# Designing a nanobody against ORF67

The target is ORF67, or possibly one domain of it: MGDFIYYDNEPNIGINVYFVWGHRFFKNWPELEQYLAIHYGADPYQLVEITNENYNELLLKGVFHAM

Its binding site combines strands bearing Asp8, Glu10, Tyr18 and His23, a helical stretch around Tyr55, and loops that include the terminal segment from Phe64 to Met67.

The starting binder is a 121-residue nanobody: ELQLVESGGGLVQAGGSLTVSCAASGSISGLNIMGWSRQAPGKERELVAEIYRSGKAFYADTVKGRFTISRDNAKNTLYLQMNSLKPEDTAMYYCAARRVDPDTGIPDNYWGQGTQVTVSG

Predicted structure:
Amino acid sequence: MGDFIYYDNEPNIGINVYFVWGHRFFKNWPELEQYLAIHYGADPYQLVEITNENYNELLLKGVFHAM
Amino acid sequence: ELQLVESGGGLVQAGGSLTVSCAASGSISGLNIMGWSRQAPGKERELVAEIYRSGKAFYADTVKGRFTISRDNAKNTLYLQMNSLKPEDTAMYYCAARRVDPDTGIPDNYWGQGTQVTVSG
């Protein structure tokens, strides 16, 4: 239950996050946490890290919103 | 507006190697993601490889181990080194980039016009 939210953390740069509504970039975790609080409130979601092992599956599912 | 121009495509025999390049009209150092996609006749466009600003790269399974994406920020150029080429790699190869607005975190997408790679044999 709840949305899956996929992310790629680039240390010292920021966080790429892929929502159902599109790709967003956050400079740091506090900014992402604030955004999630506004858009989800108490609604459930799951953060999932993008890895070499799951990348191709996510690509085929359209998670990255086709660049 | 950022422009991307691909080059380096051509005819190569199966088992051969080829490098395609993507020259940007401006600085690429701040671009969040750059990548290569390809489209063969009668098929849908598919992502081949992406490289993030940190240098982290991801590959489609169909090319993993054979292709290497890289970027040279000093030359504002993205590369795709293709080894062990197969006839099924024949396609138009497109360069793409995402620039993120630093204030909103919302990306803009940019595309090149493509360069043809044909693998015979």

Numbering runs sequentially along each chain rather than following an antibody scheme, and CDR1 to CDR3 are the binder's variable loops. All structures and binding outcomes here are computational estimates, and none has been measured. Each mutant is made from, and compared with, the best design so far, called the working design. Substitutions are always in the binder, and target residues are identified as such.

## K56R and P107A

Problem: What follows from arginine at CDR2 position 56 and alanine at CDR3 position 107?

Solution: The pair is predicted to be advantageous and becomes the working design. Arg56 keeps the salt bridge to target Asp8 but loses lysine's packing there and its hydrogen bond to the target's Asn9 backbone. Ala107 gives up target His23, which binder Ile33 and Val100 now contact, perhaps in compensation.

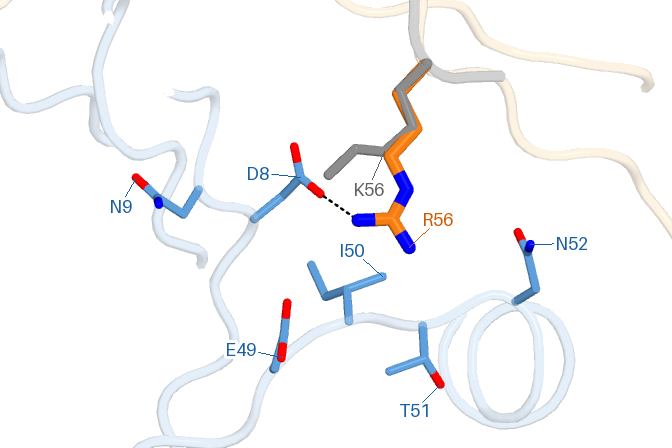
K56R near target Asp8 and Asn9, with the old side chain gray, the new one orange and target residues blue. In every panel, a dashed line is a polar contact in that particular model; the description keeps to bonds found in a majority of the models.

## R56K and A107V

Problem: What if lysine returns to position 56 while position 107 becomes valine?

Solution: This mutant is predicted to be advantageous and is carried forward. Lys56 again packs against target Asp8 while keeping the salt bridge, and Val107 grazes target His23. The only net change from the start is P107V, so valine is favored over proline, although its faint contact hardly explains why.

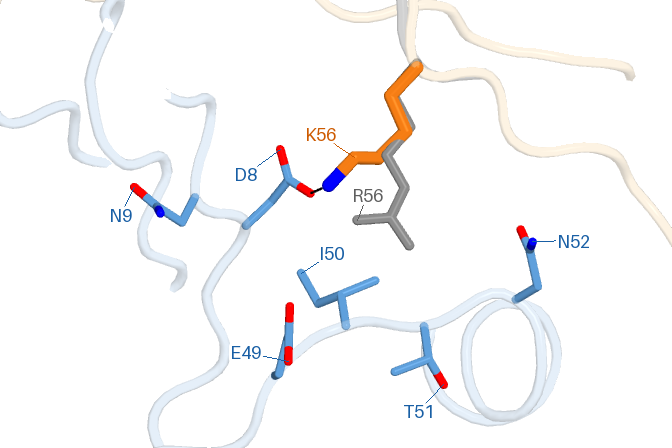
R56K beside target Asp8 and Asn9.

## E50L and I106R

Problem: How does removing a CDR2 charge combine with adding one in CDR3?

Solution: The combination is predicted to be severely damaging. Leu50 replaces glutamate's hydrogen bond to target Tyr55 with packing, and binder Asn109 loses target Met67. Arg106 brushes target Arg24, where isoleucine had no steady contact. Repulsion between the arginines is plausible, but neither substitution is isolated.

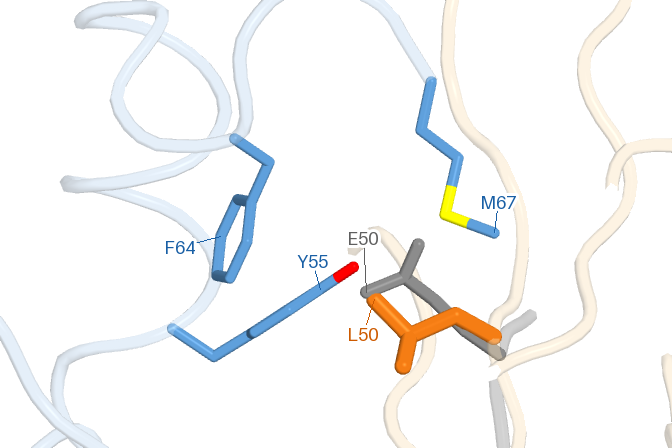
E50L with target Tyr55, Phe64 and Met67.

## I33R and F58K

Problem: Can positive side chains replace hydrophobic ones in CDR1 and CDR2?

Solution: The predicted effect is strongly damaging. Binder Ile33 normally rests against target His23, and binder Phe58 against target Ile50, Thr51, Asn52 and Tyr55. The mutant cannot be placed reliably on the target, so its contacts are unknown. Burying charges at these positions may be costly.

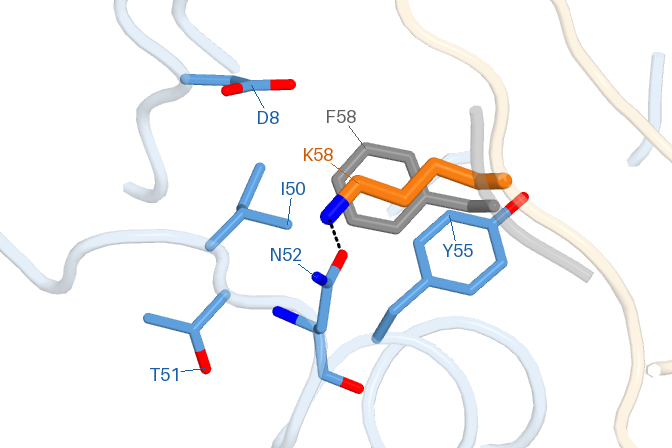
F58K with target Ile50, Thr51, Asn52 and Tyr55.

## Y52F and R98T

Problem: What happens when binder Tyr52 loses its hydroxyl and Arg98 shortens to threonine?

Solution: This is predicted to be damaging. Phe52 still packs against target Asp8, Glu10 and Asn16 but cannot hydrogen-bond to target Tyr18. Thr98 only skims the surface, losing arginine's hydrogen bonds to the target's His23 and its Phe64 and His65 backbone. Either substitution could contribute.

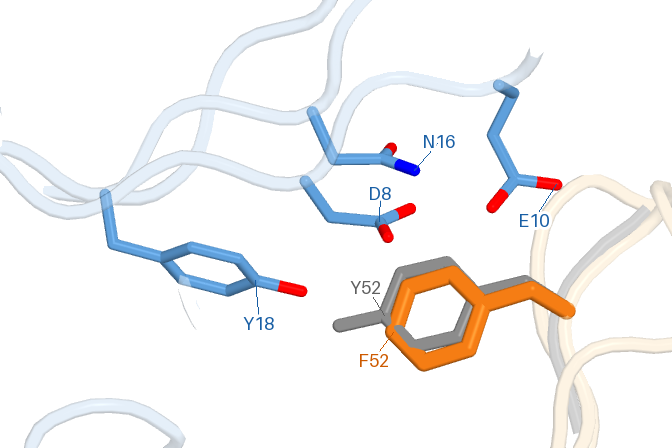
Y52F among target Asp8, Glu10, Asn16 and Tyr18.

## L31I and Y52F

Problem: How does Y52F fare beside a conservative CDR1 substitution?

Solution: The mutant is predicted to be damaging. Position 31 makes no steady target contact with either side chain, while Phe52 loses the bond to target Tyr18 and the packing against target Asn16. The missing hydroxyl is the likelier cause, though Ile31 could alter the loop's shape.

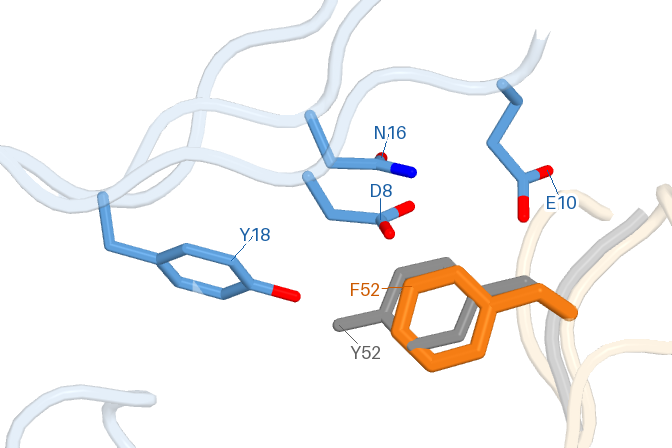
Y52F with target Asn16 and Tyr18.

## Y52F and T104D

Problem: What if Y52F is paired with an aspartate in CDR3?

Solution: Together they are predicted to be very damaging. Asp104 makes a backbone hydrogen bond to target Arg24, where threonine had no lasting contact. However, Phe52 again lacks the bond to target Tyr18, and binder Arg53 loses its backbone bond to target Glu10. The CDR3 gain apparently cannot offset a disturbed CDR2.

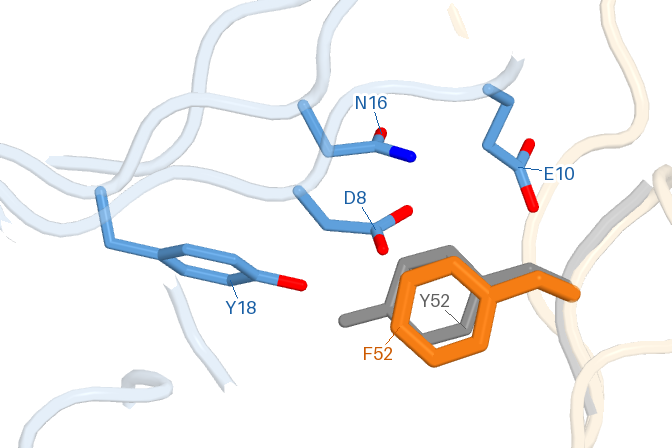
Y52F near target Glu10 and Tyr18.

## P102W and N109W

Problem: What do two tryptophans do in CDR3?

Solution: They are predicted to be highly damaging. Trp102 covers target Phe25 and Lys27, as proline already does, while position 109 shifts from target Met67 to target His65 and Ala66. Binder Ile33 and Lys56 lose packing, suggesting that the added bulk changes how the nanobody sits.

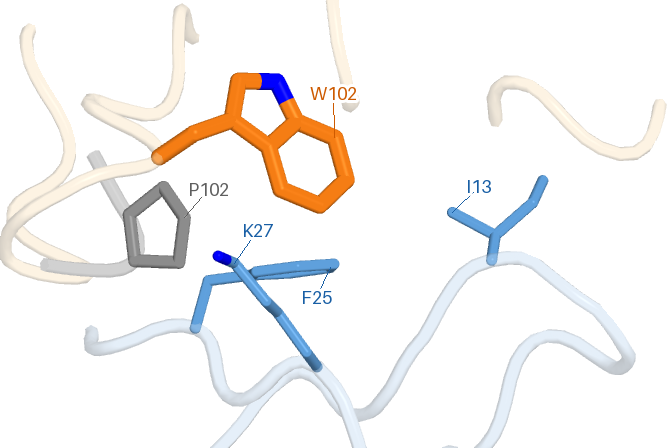
P102W beside target Ile13, Phe25 and Lys27.

## R53S and F58H

Problem: How does CDR2 respond to serine at position 53 and histidine at 58?

Solution: The prediction is a severely damaging change. Ser53 loses arginine's backbone bond to target Glu10 and most of its contact with target Ile13. His58 hydrogen-bonds to target Asn52 and retains target Tyr55, but lets go of target Ile50 and Thr51. Binder Tyr52 also loses its bond to target Tyr18, so the disruption seems to spread through the loop.

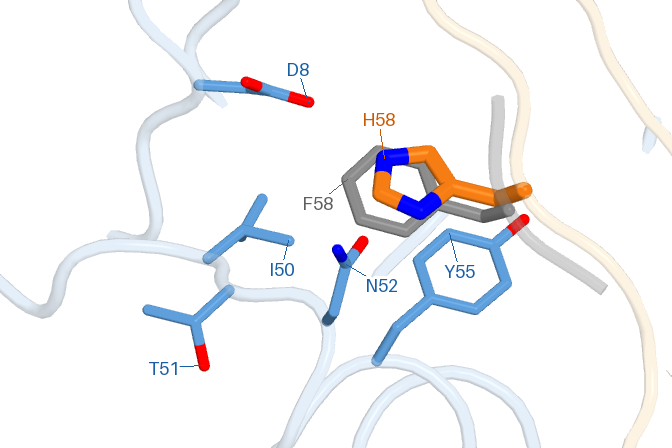
F58H with target Ile50, Asn52 and Tyr55.

## I33T and R53Y

Problem: What comes of a small polar residue at position 33 and an aromatic one at 53?

Solution: This pair is predicted to be strongly damaging. In the working design, Ile33 meets target His23, and Arg53 engages target Glu10 and Ile13. No dependable arrangement of the mutant complex emerges, so contacts cannot show which substitution matters more.

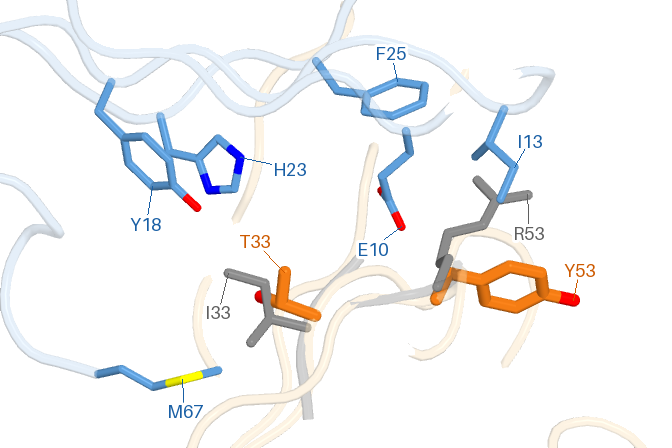
R53Y and I33T with target Glu10, Ile13 and His23.

## N32W and Y52W

Problem: How do tryptophans fare in CDR1 and CDR2?

Solution: Their predicted effect is very damaging. Where asparagine makes only light contact, Trp32 packs against target Asp8, Asn16 and His23 and bonds to target Tyr18. Trp52 turns toward target Ile50, Tyr55 and Phe64, while binder Arg53 and Ser54 lose hydrogen bonds to target Glu10. The new contacts appear to come at the expense of CDR2's original fit.

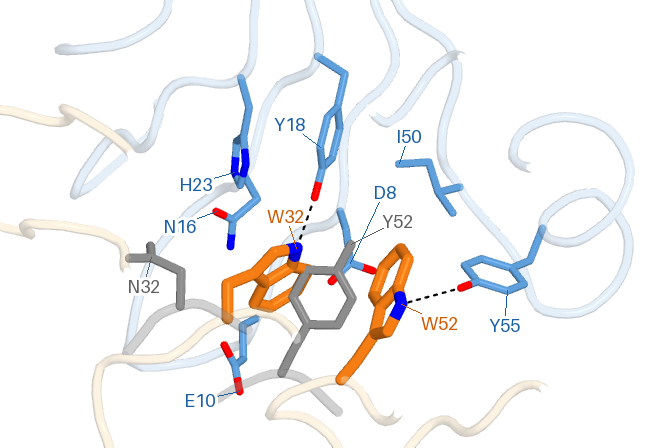
Y52W and N32W among target Asp8, Glu10, Tyr18 and Tyr55.

## I33L and S54N

Problem: What is the effect of leucine at position 33 with asparagine at 54?

Solution: These modest changes are predicted to be severely damaging. Leu33 contacts target Met67 instead of target His23. Asn54 keeps the backbone bond and packing with target Glu10 but loses serine's side-chain hydrogen bond. A short hydroxyl may suit that carboxylate especially well, although Leu33 could share the blame.

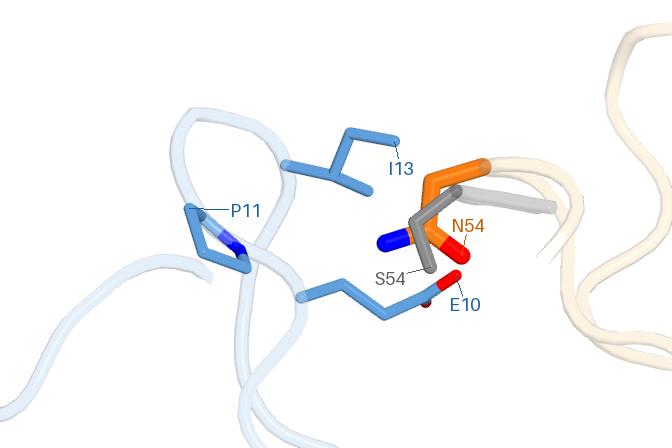
S54N beside target Glu10, Pro11 and Ile13.

## F58R and V100W

Problem: What if position 58 gains a charge and position 100 a large ring?

Solution: The mutant is predicted to be damaging. Arg58 forms a salt bridge with target Asp8 and a hydrogen bond to target Asn52, but abandons target Ile50 and Thr51. Trp100 keeps target Phe25 while trading target His23 and Arg24 for Lys27. The added polar contacts may not repay the lost packing.

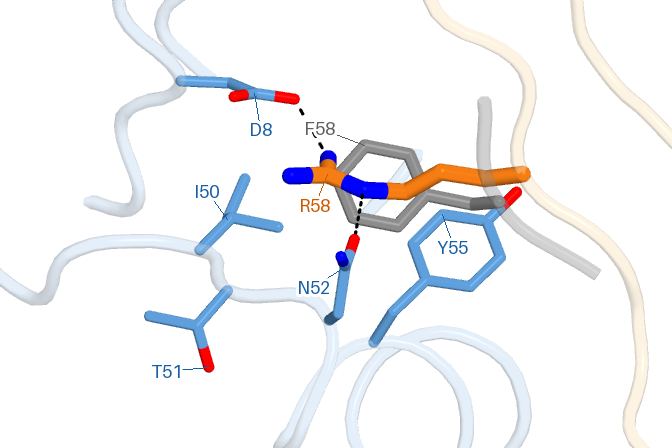
F58R with target Asp8, Ile50, Asn52 and Tyr55.

## S54R and D103Y

Problem: How does arginine at position 54 combine with tyrosine at 103?

Solution: The result is predicted to be highly damaging. The substitutions remove the serine hydroxyl that bonds to target Glu10 and the aspartate that pairs with target Lys27. Arginine might seem a natural partner for glutamate, but it may be too long here. With no trustworthy model of the complex, that remains conjecture.

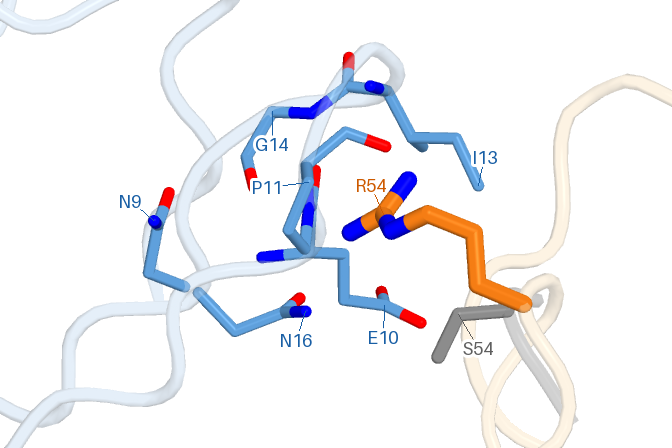
S54R laid onto the working design's pose, near target Asn9, Glu10 and Ile13.

## F58Y and R98T

Problem: What follows when binder Phe58 gains a hydroxyl alongside R98T?

Solution: This combination is predicted to be strongly damaging. Tyr58 preserves phenylalanine's contacts and adds packing and a hydrogen bond with target Asp8. Thr98 loses arginine's hydrogen bonds and only grazes target His23, while binder Lys56 stops packing against target Asp8. The contacts do not settle each substitution's share.

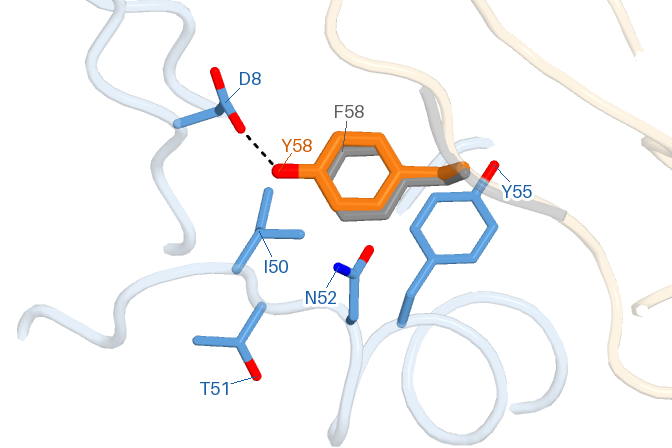
F58Y beside target Asp8, Ile50 and Tyr55.

## E50L and R98T

Problem: What happens when binder Glu50 and Arg98 both become uncharged?

Solution: The pair is predicted to be advantageous and enters the working design. Leu50 exchanges a hydrogen bond to target Tyr55 for packing against target Tyr55 and Phe64. Thr98 gives up arginine's bonds, but binder Ile33 now packs against target Asn16 and Met67, and binder Ser37 bonds to the target's Met67 backbone.

Both substitutions appear in earlier damaging mutants, so context seems to matter. Removing the opposite charges together may let the target's hydrophobic end settle in without leaving either charge unbalanced.

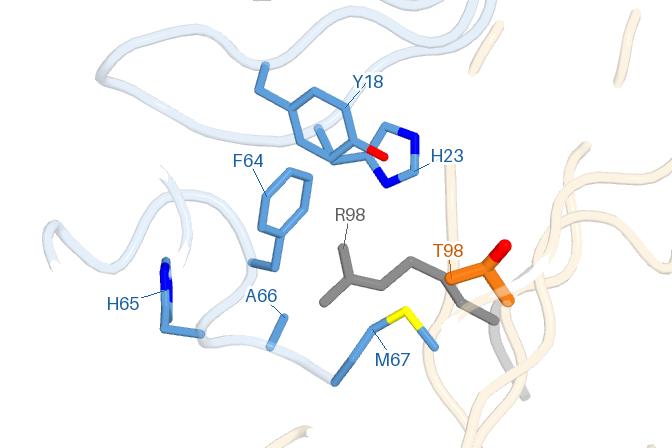
R98T with target His23, Phe64, His65 and Met67.

## L50E and I106L

Problem: What if glutamate returns to position 50 while position 106 becomes leucine?

Solution: This is predicted to be severely damaging, and the working design stays. Glu50 recovers the bond to target Tyr55 but loses leucine's packing, and binder Ile33 and Ser37 lose target Met67. Position 106 only brushes target Arg24 either way, making the restored charge the likelier cause.

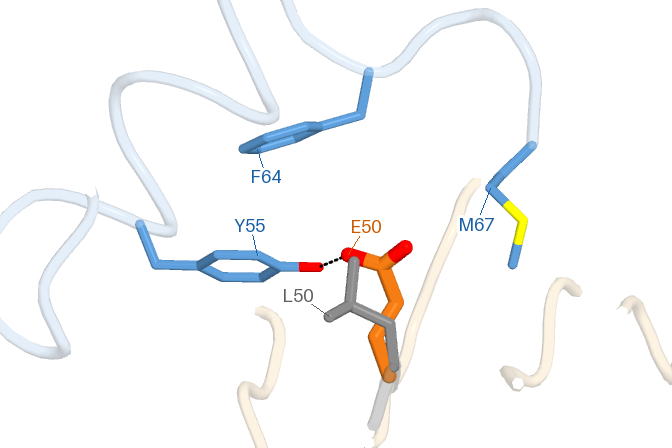
L50E near target Tyr55, Phe64 and Met67.

## What ORF67 wants from a binder

The best design carries E50L, R98T and P107V and is predicted to be far better than the start: ELQLVESGGGLVQAGGSLTVSCAASGSISGLNIMGWSRQAPGKERELVALIYRSGKAFYADTVKGRFTISRDNAKNTLYLQMNSLKPEDTAMYYCAATRVDPDTGIVDNYWGQGTQVTVSG

Its complex is modelled with confidence.

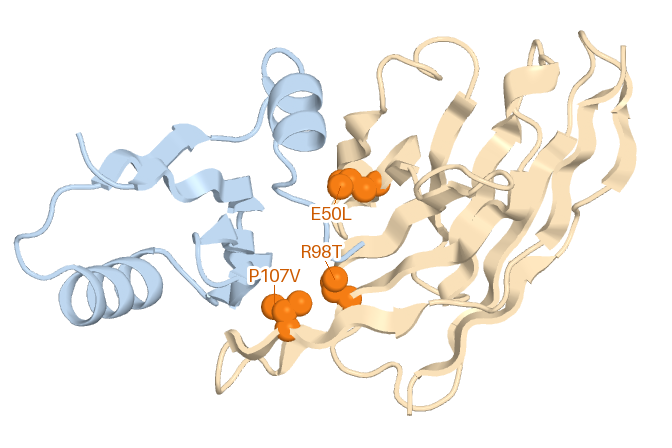
The final complex, with the target pale blue, the binder pale orange and the E50L, R98T and P107V side chains as orange spheres.

Against the target's strands, the predictions favor a precise polar fit from CDR2. Binder Tyr52 offers its hydroxyl to target Tyr18, binder Arg53 and Ser54 hold target Glu10, and a positive residue at position 56 pairs with target Asp8.

Around target Tyr55, Phe64 and Met67, they favor hydrophobic packing from binder Ile33, Leu47, Leu50, Phe58 and Trp111, while framework Ser37 and Arg45 bond to the target's terminal backbone. Leu50 and the small, neutral Thr98 are favored as a pair. In CDR3, valine is preferred to proline at position 107, near target His23 and Arg24. Binder Val100 remains against target Phe25, and binder Asp103 against target Lys27.

The predictions disfavor mutants that add tryptophans, remove the Tyr52 hydroxyl, enlarge Ser54, make position 58 more polar, or neutralize only one of positions 50 and 98. Because substitutions come in pairs, these warnings are inferred from patterns across mutants. Preserving the existing fit generally fares better than adding a contact that displaces its neighbors.